Biochemist: The target is a GAF domain-containing protein from Bacillaceae: MKKSDFLDGLRLEIGLAYDYAENKDDFMVRVLKTIHAINKKKVILTIHSYNQGEYTLSYALGMKGLSKEEEELGRGFLFINRLKAVTYVRKNRDHVLFLPLYEEGEAAYVITIKLIGIDYEFTKQDMIFADELIHFIESKRSSF

The starting nanobody, numbered sequentially, is: EVQLVESGGGLVQAGGSLRLSCVASGITISNKNMAWYRQPPGNERDWVATIIFEYAIYADSVKGRFTVSRDNAKNTLYLQMNSLEPEDTATYYCWDDKNKIWGQGTLVTVSS

Predicted structure:
């Protein structure tokens, strides 16, 4: 499968998640499940949310059991990154993408995607797509 | 009581290197979200680098030149600064996100 076909498919699936979602929180859970379905064995996903001055783990999908690291990545990111930008970091074969979602100019959520034991480099085009994807998610979320 | 104490600042010529240390007491820094900030003279505090577990995130202005790390046995956060430029002149602070604690700062002056 070409990367472009995969990305188009992912966007379509997120649109369907919006169509079935009952509210903003349900939509976010459905988005996370959609992304996780790409490769359940090597993908760990969390959603951290901001409520009344606190950043908390709202939802998680992944391999059996979250490590302390996986529970904390998104909270740490939300604290330091007031920039409205997708961020990528790598350690060896492990990759982490932070996809921040903003509401009223404040970061409301971050989707954290950890890819485990993957031998490839994220390109500038991959980051552009991730940015477009998060904006699409934000647009649909704002319609609730 | 939680304290963060920075050290390692000083006067250095452009192109030089320094390693800053931030020794923590009253908390264990392993696995904590910690950061380095800097305040240039007459300016606001700017984010420099963050470490979340083993992952490091850097401001664009220091990427490739600065490295954040920690030594859990010494309960110490480090900032290795290479290829220093006059624009890096600032007071450098470490920050503990969980407890909302700043260190006292350490002054770095980079001369041409």
């Amino acid at each position: 499968m070409k990367k472009s076909d995969f990305l188009d498919g992912l966007r379509l699936e997120i649109g369907l998640a919006y169509d079935y979602a009952e509210n903003k929180d349900d939509f976010m859970v459905r988005v996370l499940k959609t992304i996780h379905a790409i490769n359940k064995k090597k993908v760990i996903l969390t959603i951290h949310s901001y409520n009344q001055g606190e950043y908390t783990l709202s939802y998680a999908l992944g391999m059996k059991g979250l490590s302390k690291e996986e529970e904390e990545l998104g909270r740490g990111f939300l604290f330091i990154n007031r920039l409205k930008a997708v961020t990528y970091v790598r350690k060896n074969r492990d990759h982490v993408l932070f996809l921040p979602l903003y509401e009223e100019g404040e970061a409301a959520y971050v989707i954290t995607i950890k890819l485990i034991g993957i031998d490839y480099e994220f390109t500038k085009q991959d980051m552009i797509f991730a940015d477009e994807l998060i904006h699409f998610i934000e647009s649909k979320r704002s319609s609730f | 009581e939680v304290q963060l104490v920075e050290s390692g600042g000083g006067l250095v010529q452009a192109g030089g290197s320094l390693r800053l240390s931030c020794v923590a007491s009253g908390i264990t820094i392993s696995n904590k979200n910690m950061a380095w900030y800097r305040q240039p003279p007459g300016n606001e505090r700017d984010w420099v680098a963050t470490i979340i577990f083993e992952y490091a995130i850097y401001a664009d202005s220091v990427k490739g030149r600065f490295t954040v790390s920690r030594d859990n046995a010494k309960n110490t956060l480090y900032l290795q600064m290479n290829s220093l430029e006059p624009e890096d002149t600032a007071t450098y602070y470490c920050w503990d996100d969980k407890n909302k604690i700043w260190g006292q700062g350490t002054l770095v002056t980079v001369s041409s």

Structural biologist: All structures and effects on binding here come from prediction, so they are plausible guesses rather than measurements.

Biochemist: What does N33→S do in the binder's CDR1?

Structural biologist: It is expected to reduce affinity. N33 rests against the target's G76, a helix residue with no side chain. Serine is shorter and may fill that space less well here, but the variant has no reliable pose to check that against.

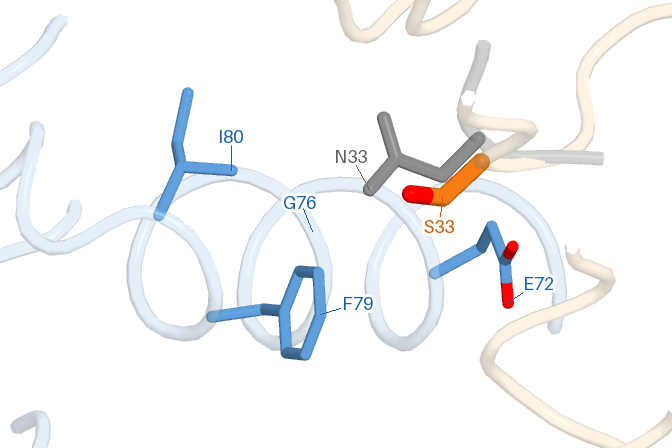
N33→S near target E72, G76, F79 and I80, with the old side chain gray, the new one orange and target residues blue. Only one of the repeated predictions is pictured each time, with dashes for its possible hydrogen bonds; the text follows the consensus of the predictions, so the two can differ.

Biochemist: And F53→K, in CDR2?

Structural biologist: That is a predicted loss. F53 lies along the target's K68, E69 and E72, and with lysine the binder's placement becomes uncertain. A positive charge might seem to suit two glutamates, but a flat ring probably covers the stems of these side chains better.

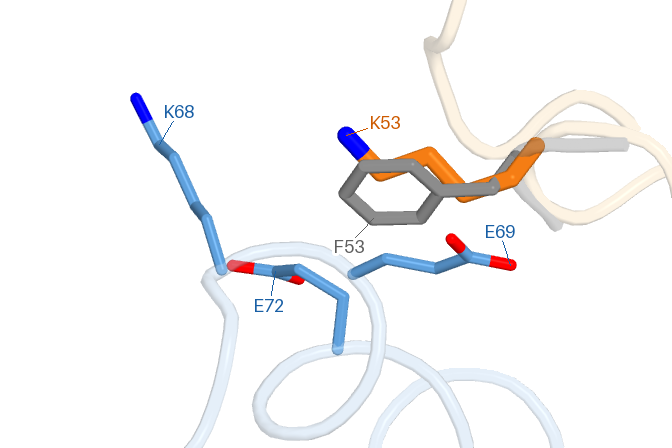
F53→K beside target K68, E69 and E72.

Biochemist: How does Y55→H fare in the same loop?

Structural biologist: The predicted effect is negative. The binder's Y55 reaches target L73 on the helix and V89, R90, K91 and V96 on the strands. Histidine leaves the complex poorly defined, perhaps because its smaller, more polar ring cannot span that partly greasy surface.

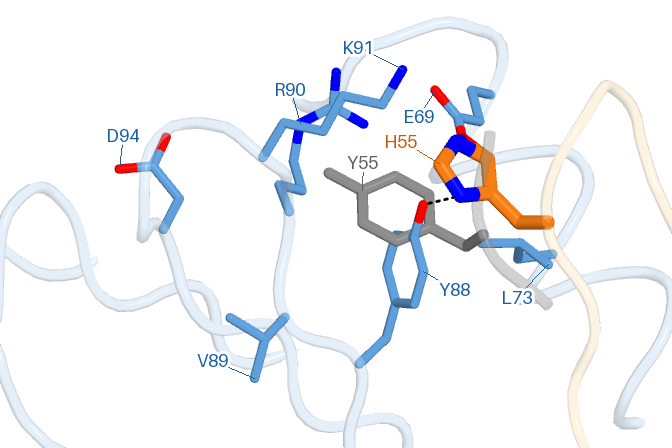
Y55→H with target L73, V89, R90 and K91.

Biochemist: What about I52→K + F53→K, both in CDR2?

Structural biologist: A large predicted loss, with no dependable docking. Besides giving up the ring at 53, this replaces an isoleucine that sits against target L73 and G76. The result is worse than with F53→K alone, which suggests that the nonpolar spot under 52 tolerates charge poorly.

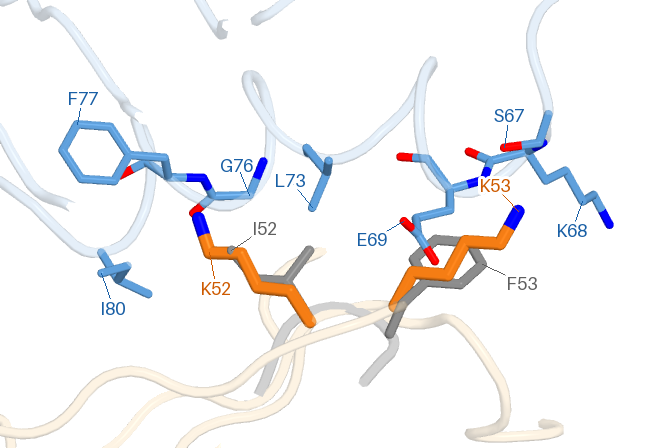
I52→K + F53→K laid onto the earlier design's pose, near target K68, E69, L73 and G76.

Biochemist: Suppose the binder takes N33→W + Y55→L.

Structural biologist: Affinity is expected to fall, and the variant finds no clear position. Tryptophan may be too bulky where N33 meets target G76, while leaving a leucine at 55 may not preserve tyrosine's reach from target L73 to K91. Either swap could be responsible.

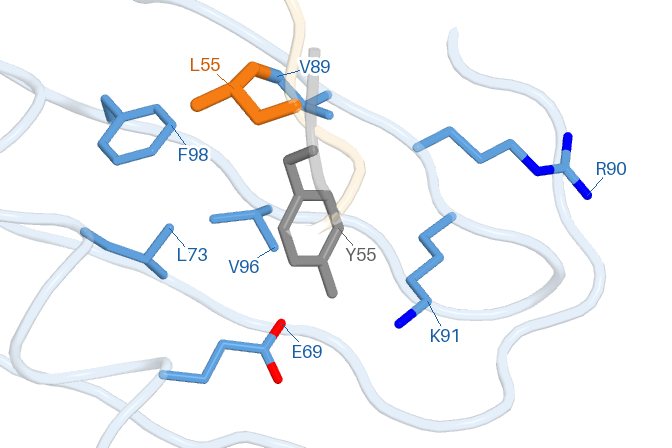
Y55→L near target L73, V89, R90, K91 and V96.

Biochemist: What happens with N33→A?

Structural biologist: The predicted effect is negative. Alanine trades the amide beside target G76 for a methyl group, and its own contacts cannot be trusted. Since serine also loses ground, simply shortening this side chain seems unhelpful in the starting design.

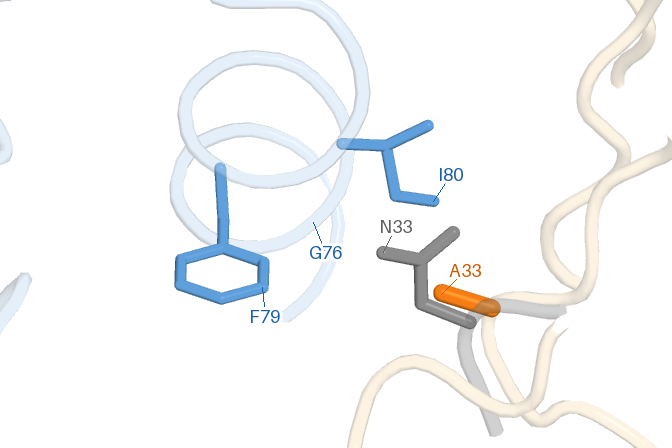
N33→A near target G76, F79 and I80.

Biochemist: And in CDR3, D97→K + K100→R?

Structural biologist: The pair is expected to reduce affinity. The binder's D97 forms a salt bridge with target R75 and touches F79, whereas its K100 has no lasting contact. The new pose is unresolved. Lysine facing arginine could cause repulsion, though the two swaps are not separated.

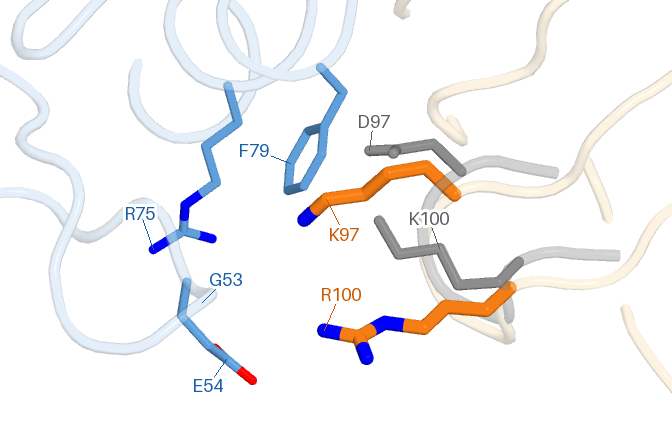
D97→K + K100→R, with target R75 and F79.

Biochemist: How about F53→Y + A56→V in CDR2?

Structural biologist: That is a predicted gain, and both swaps carry forward into the best design so far. Y53 keeps phenylalanine's contacts with target K68, E69 and E72, adding a hydroxyl that may suit their polar surroundings. V56, like alanine, only grazes target V89. Nearby, the binder's I57 now reaches target F98, so the loop may settle differently, but neither swap can claim the credit alone.

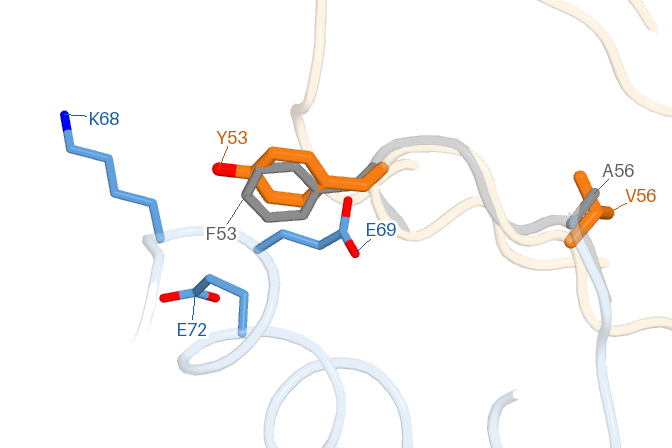
F53→Y + A56→V, with target K68, E69 and E72.

Biochemist: On that background, what does N33→K + D97→L do?

Structural biologist: It is expected to reduce affinity sharply. In the best design so far, N33 hydrogen bonds to target E72, and D97 still pairs with target R75 beside F79. The variant alters both sites and has no credible pose. Lysine may be too long at 33, but leucine's share of the loss is unknown.

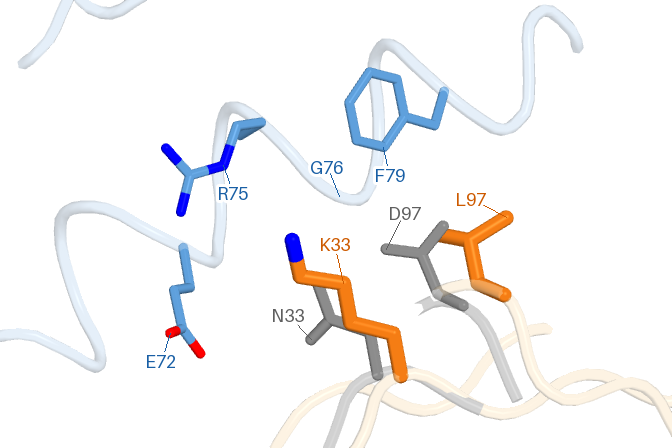
N33→K + D97→L near target E72, R75, G76 and F79.

Biochemist: And N33→H + I57→V, across CDR1 and CDR2?

Structural biologist: The predicted effect is strongly negative. Histidine may not reproduce N33's hydrogen bond to target E72, and valine removes a carbon from the side chain that contacts target I80 and F98. With the binder's position in doubt, both explanations remain inferences.

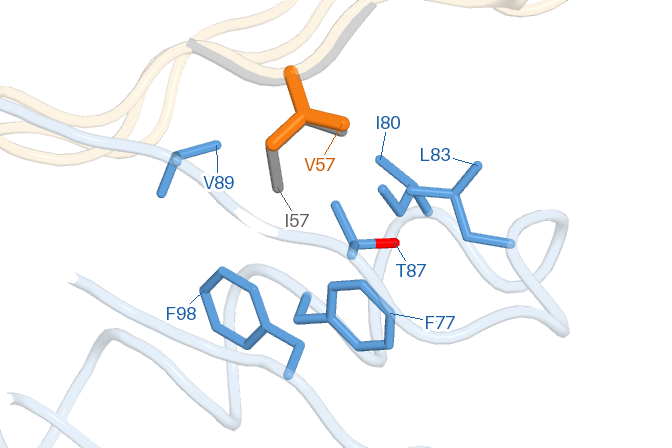
I57→V laid onto the earlier design's pose, near target F77, I80, T87 and F98.

Biochemist: What comes of V56→Q + D97→K?

Structural biologist: A large predicted loss, and no well-defined complex. V56 hardly meets target V89, so its contacts say little about glutamine. Lysine at 97 again replaces the acidic partner of target R75 with a like charge. Both variants carrying it fare poorly, though each includes another swap.

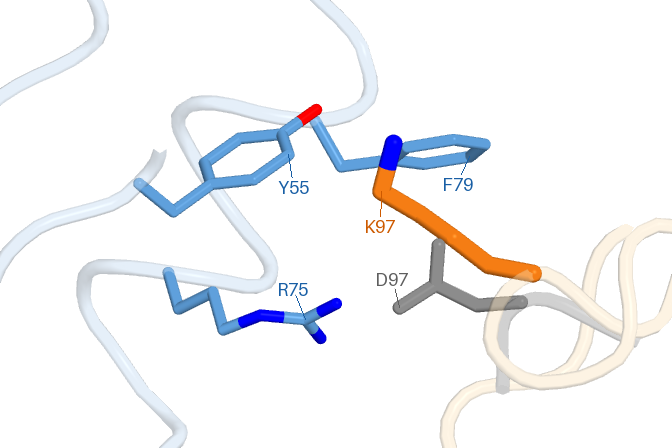
D97→K laid onto the earlier design's pose, near target R75 and F79.

Biochemist: What about E54→W + I57→L in CDR2?

Structural biologist: Affinity is expected to drop steeply. The binder's E54 lies against target K91, a salt bridge partner in the starting design, and tryptophan removes that charge match. Leucine keeps I57's size but branches differently, which may fit target I80 and F98 less well. No trustworthy pose emerges to distinguish these possibilities.

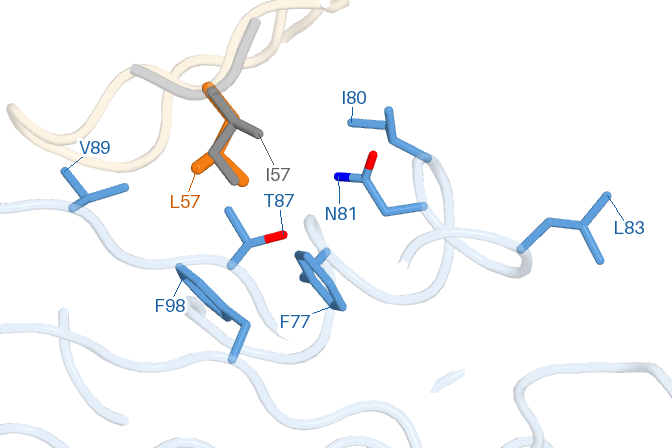
I57→L near target F77, I80, T87 and F98.

Biochemist: How does N33→S behave now that Y53 and V56 are present?

Structural biologist: Here it gives a large predicted loss. Asparagine's hydrogen bond to target E72 gives way to an uncertain arrangement. Serine can form such a bond too, but with the rest of this binder unchanged, it may be poorly placed to do so.

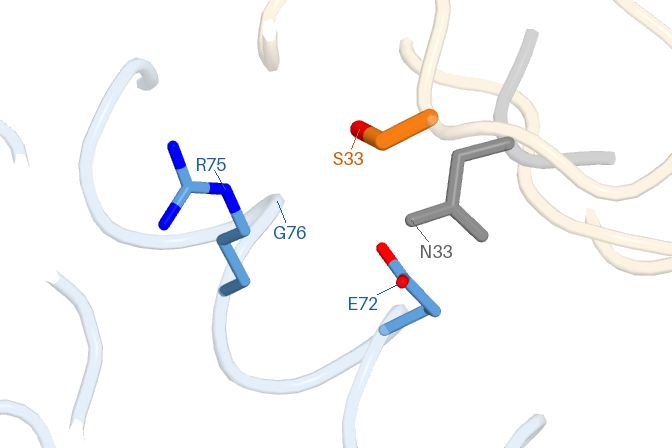
N33→S near target E72, R75 and G76.

Biochemist: And N33→Y + Y55→H?

Structural biologist: The predicted effect is strongly negative, with no convincing placement. A large ring replaces the amide bonded to target E72, while a smaller ring replaces the tyrosine spanning target L73, V89, R90, K91 and V96. Y55→H is unfavorable alone in the starting design, and crowding at 33 could add to that.

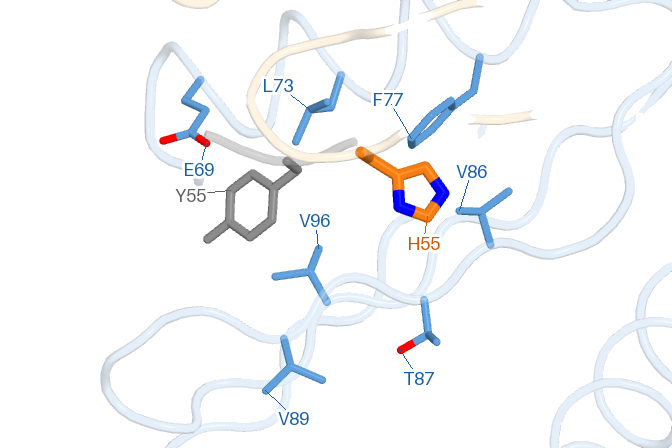
Y55→H near target E69, L73, V89 and V96.

Biochemist: What does N33→S + D97→P do?

Structural biologist: It is expected to enhance affinity, and becomes the best design so far. Where N33 has one link to target E72, S33 makes both a hydrogen bond involving the backbone and another to that residue, and also touches target F79. P97 gives up the salt bridge to target R75 but stays against F79.

Serine alone is a predicted loss on this same background, so proline makes the difference when S33 is present. Its rigid, nonpolar ring may suit F79 and help seat the serine. Its effect beside N33 is unknown.

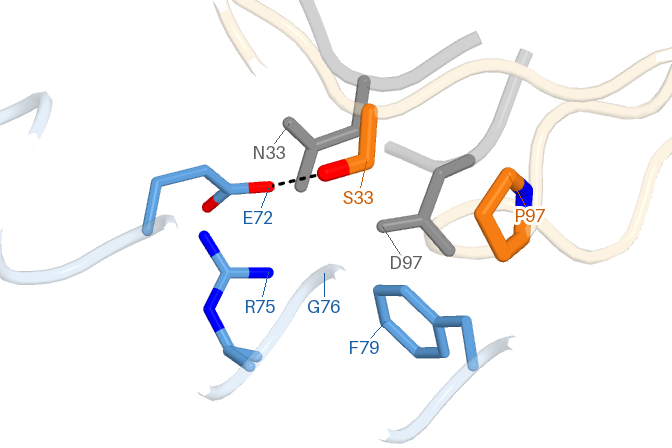
N33→S + D97→P with target E72, R75, G76 and F79.

Biochemist: With P97 in place, what about S33→T?

Structural biologist: The predicted effect is positive, making this the best design so far. Threonine keeps a hydrogen bond to target E72 and the contact with F79. The backbone bond disappears, but T33 now also sits against target G76. Its extra methyl probably fills the space that glycine leaves on the helix.

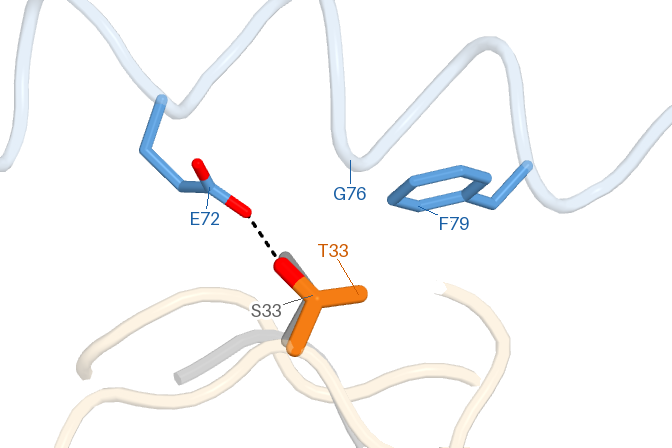
S33→T with target E72, G76 and F79.

Biochemist: And T33→R?

Structural biologist: That brings a large predicted loss. T33's contacts with target E72, G76 and F79 give way to an unreliable pose. Arginine could in principle pair with E72, but it is probably too long for this space, and it brings positive charge near target R75.

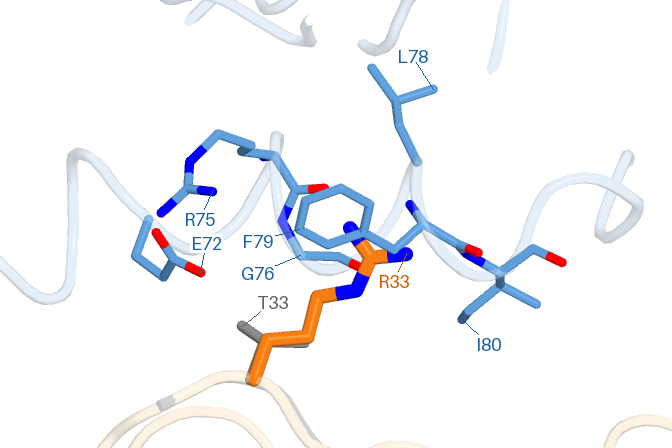
T33→R laid onto the earlier design's pose, near target E72, R75, G76 and F79.

Biochemist: Which design comes out best overall?

Structural biologist: The one carrying N33→T + F53→Y + A56→V + D97→P. It shows a large predicted gain over the start, and its interface is modelled with confidence.

Its sequence is: EVQLVESGGGLVQAGGSLRLSCVASGITISNKTMAWYRQPPGNERDWVATIIYEYVIYADSVKGRFTVSRDNAKNTLYLQMNSLEPEDTATYYCWDPKNKIWGQGTLVTVSS

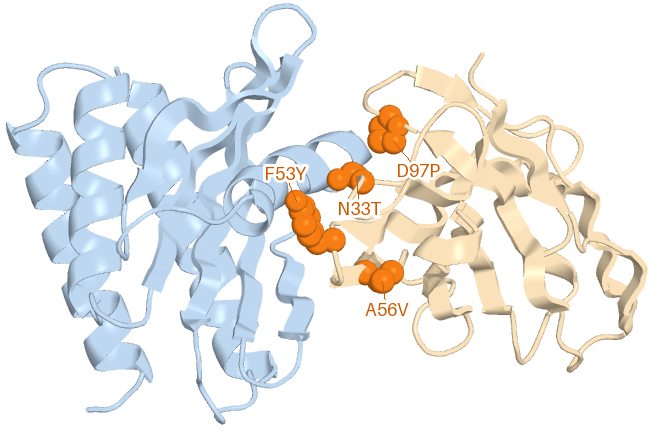
The whole final complex, with the target pale blue, the binder pale orange and side chains that differ from the start as orange spheres.

Biochemist: So what does this target want from a binder?

Structural biologist: The predictions favor CDR2 carrying much of the interface with aromatic and branched nonpolar side chains. The binder's Y53 covers target K68, E69 and E72, and its Y55 spans from target E69 and L73 to V89, R90, K91 and V96. Binder I52 meets target E72, L73 and G76, while I57 meets target F77, I80, T87 and F98. The acidic binder residue E54 sits by target K91. Framework residues W47 and T50, never varied here, cover target I80, with W47 also reaching L83.

Around target E72, G76 and F79, the predictions favor a compact hydrogen-bonding residue at binder position 33, preferably threonine, together with proline at 97. Those positions are best judged as a pair, and the salt bridge to target R75 proves dispensable in that modelled combination.

They disfavor long or bulky residues at 33, lysine at 52, 53 or 97, and smaller replacements for Y55. Variants altering E54 or I57 also fare poorly, though several of these warnings rest on paired swaps. Throughout, matching the target's shape seems to matter more than offering an opposite charge to its glutamates.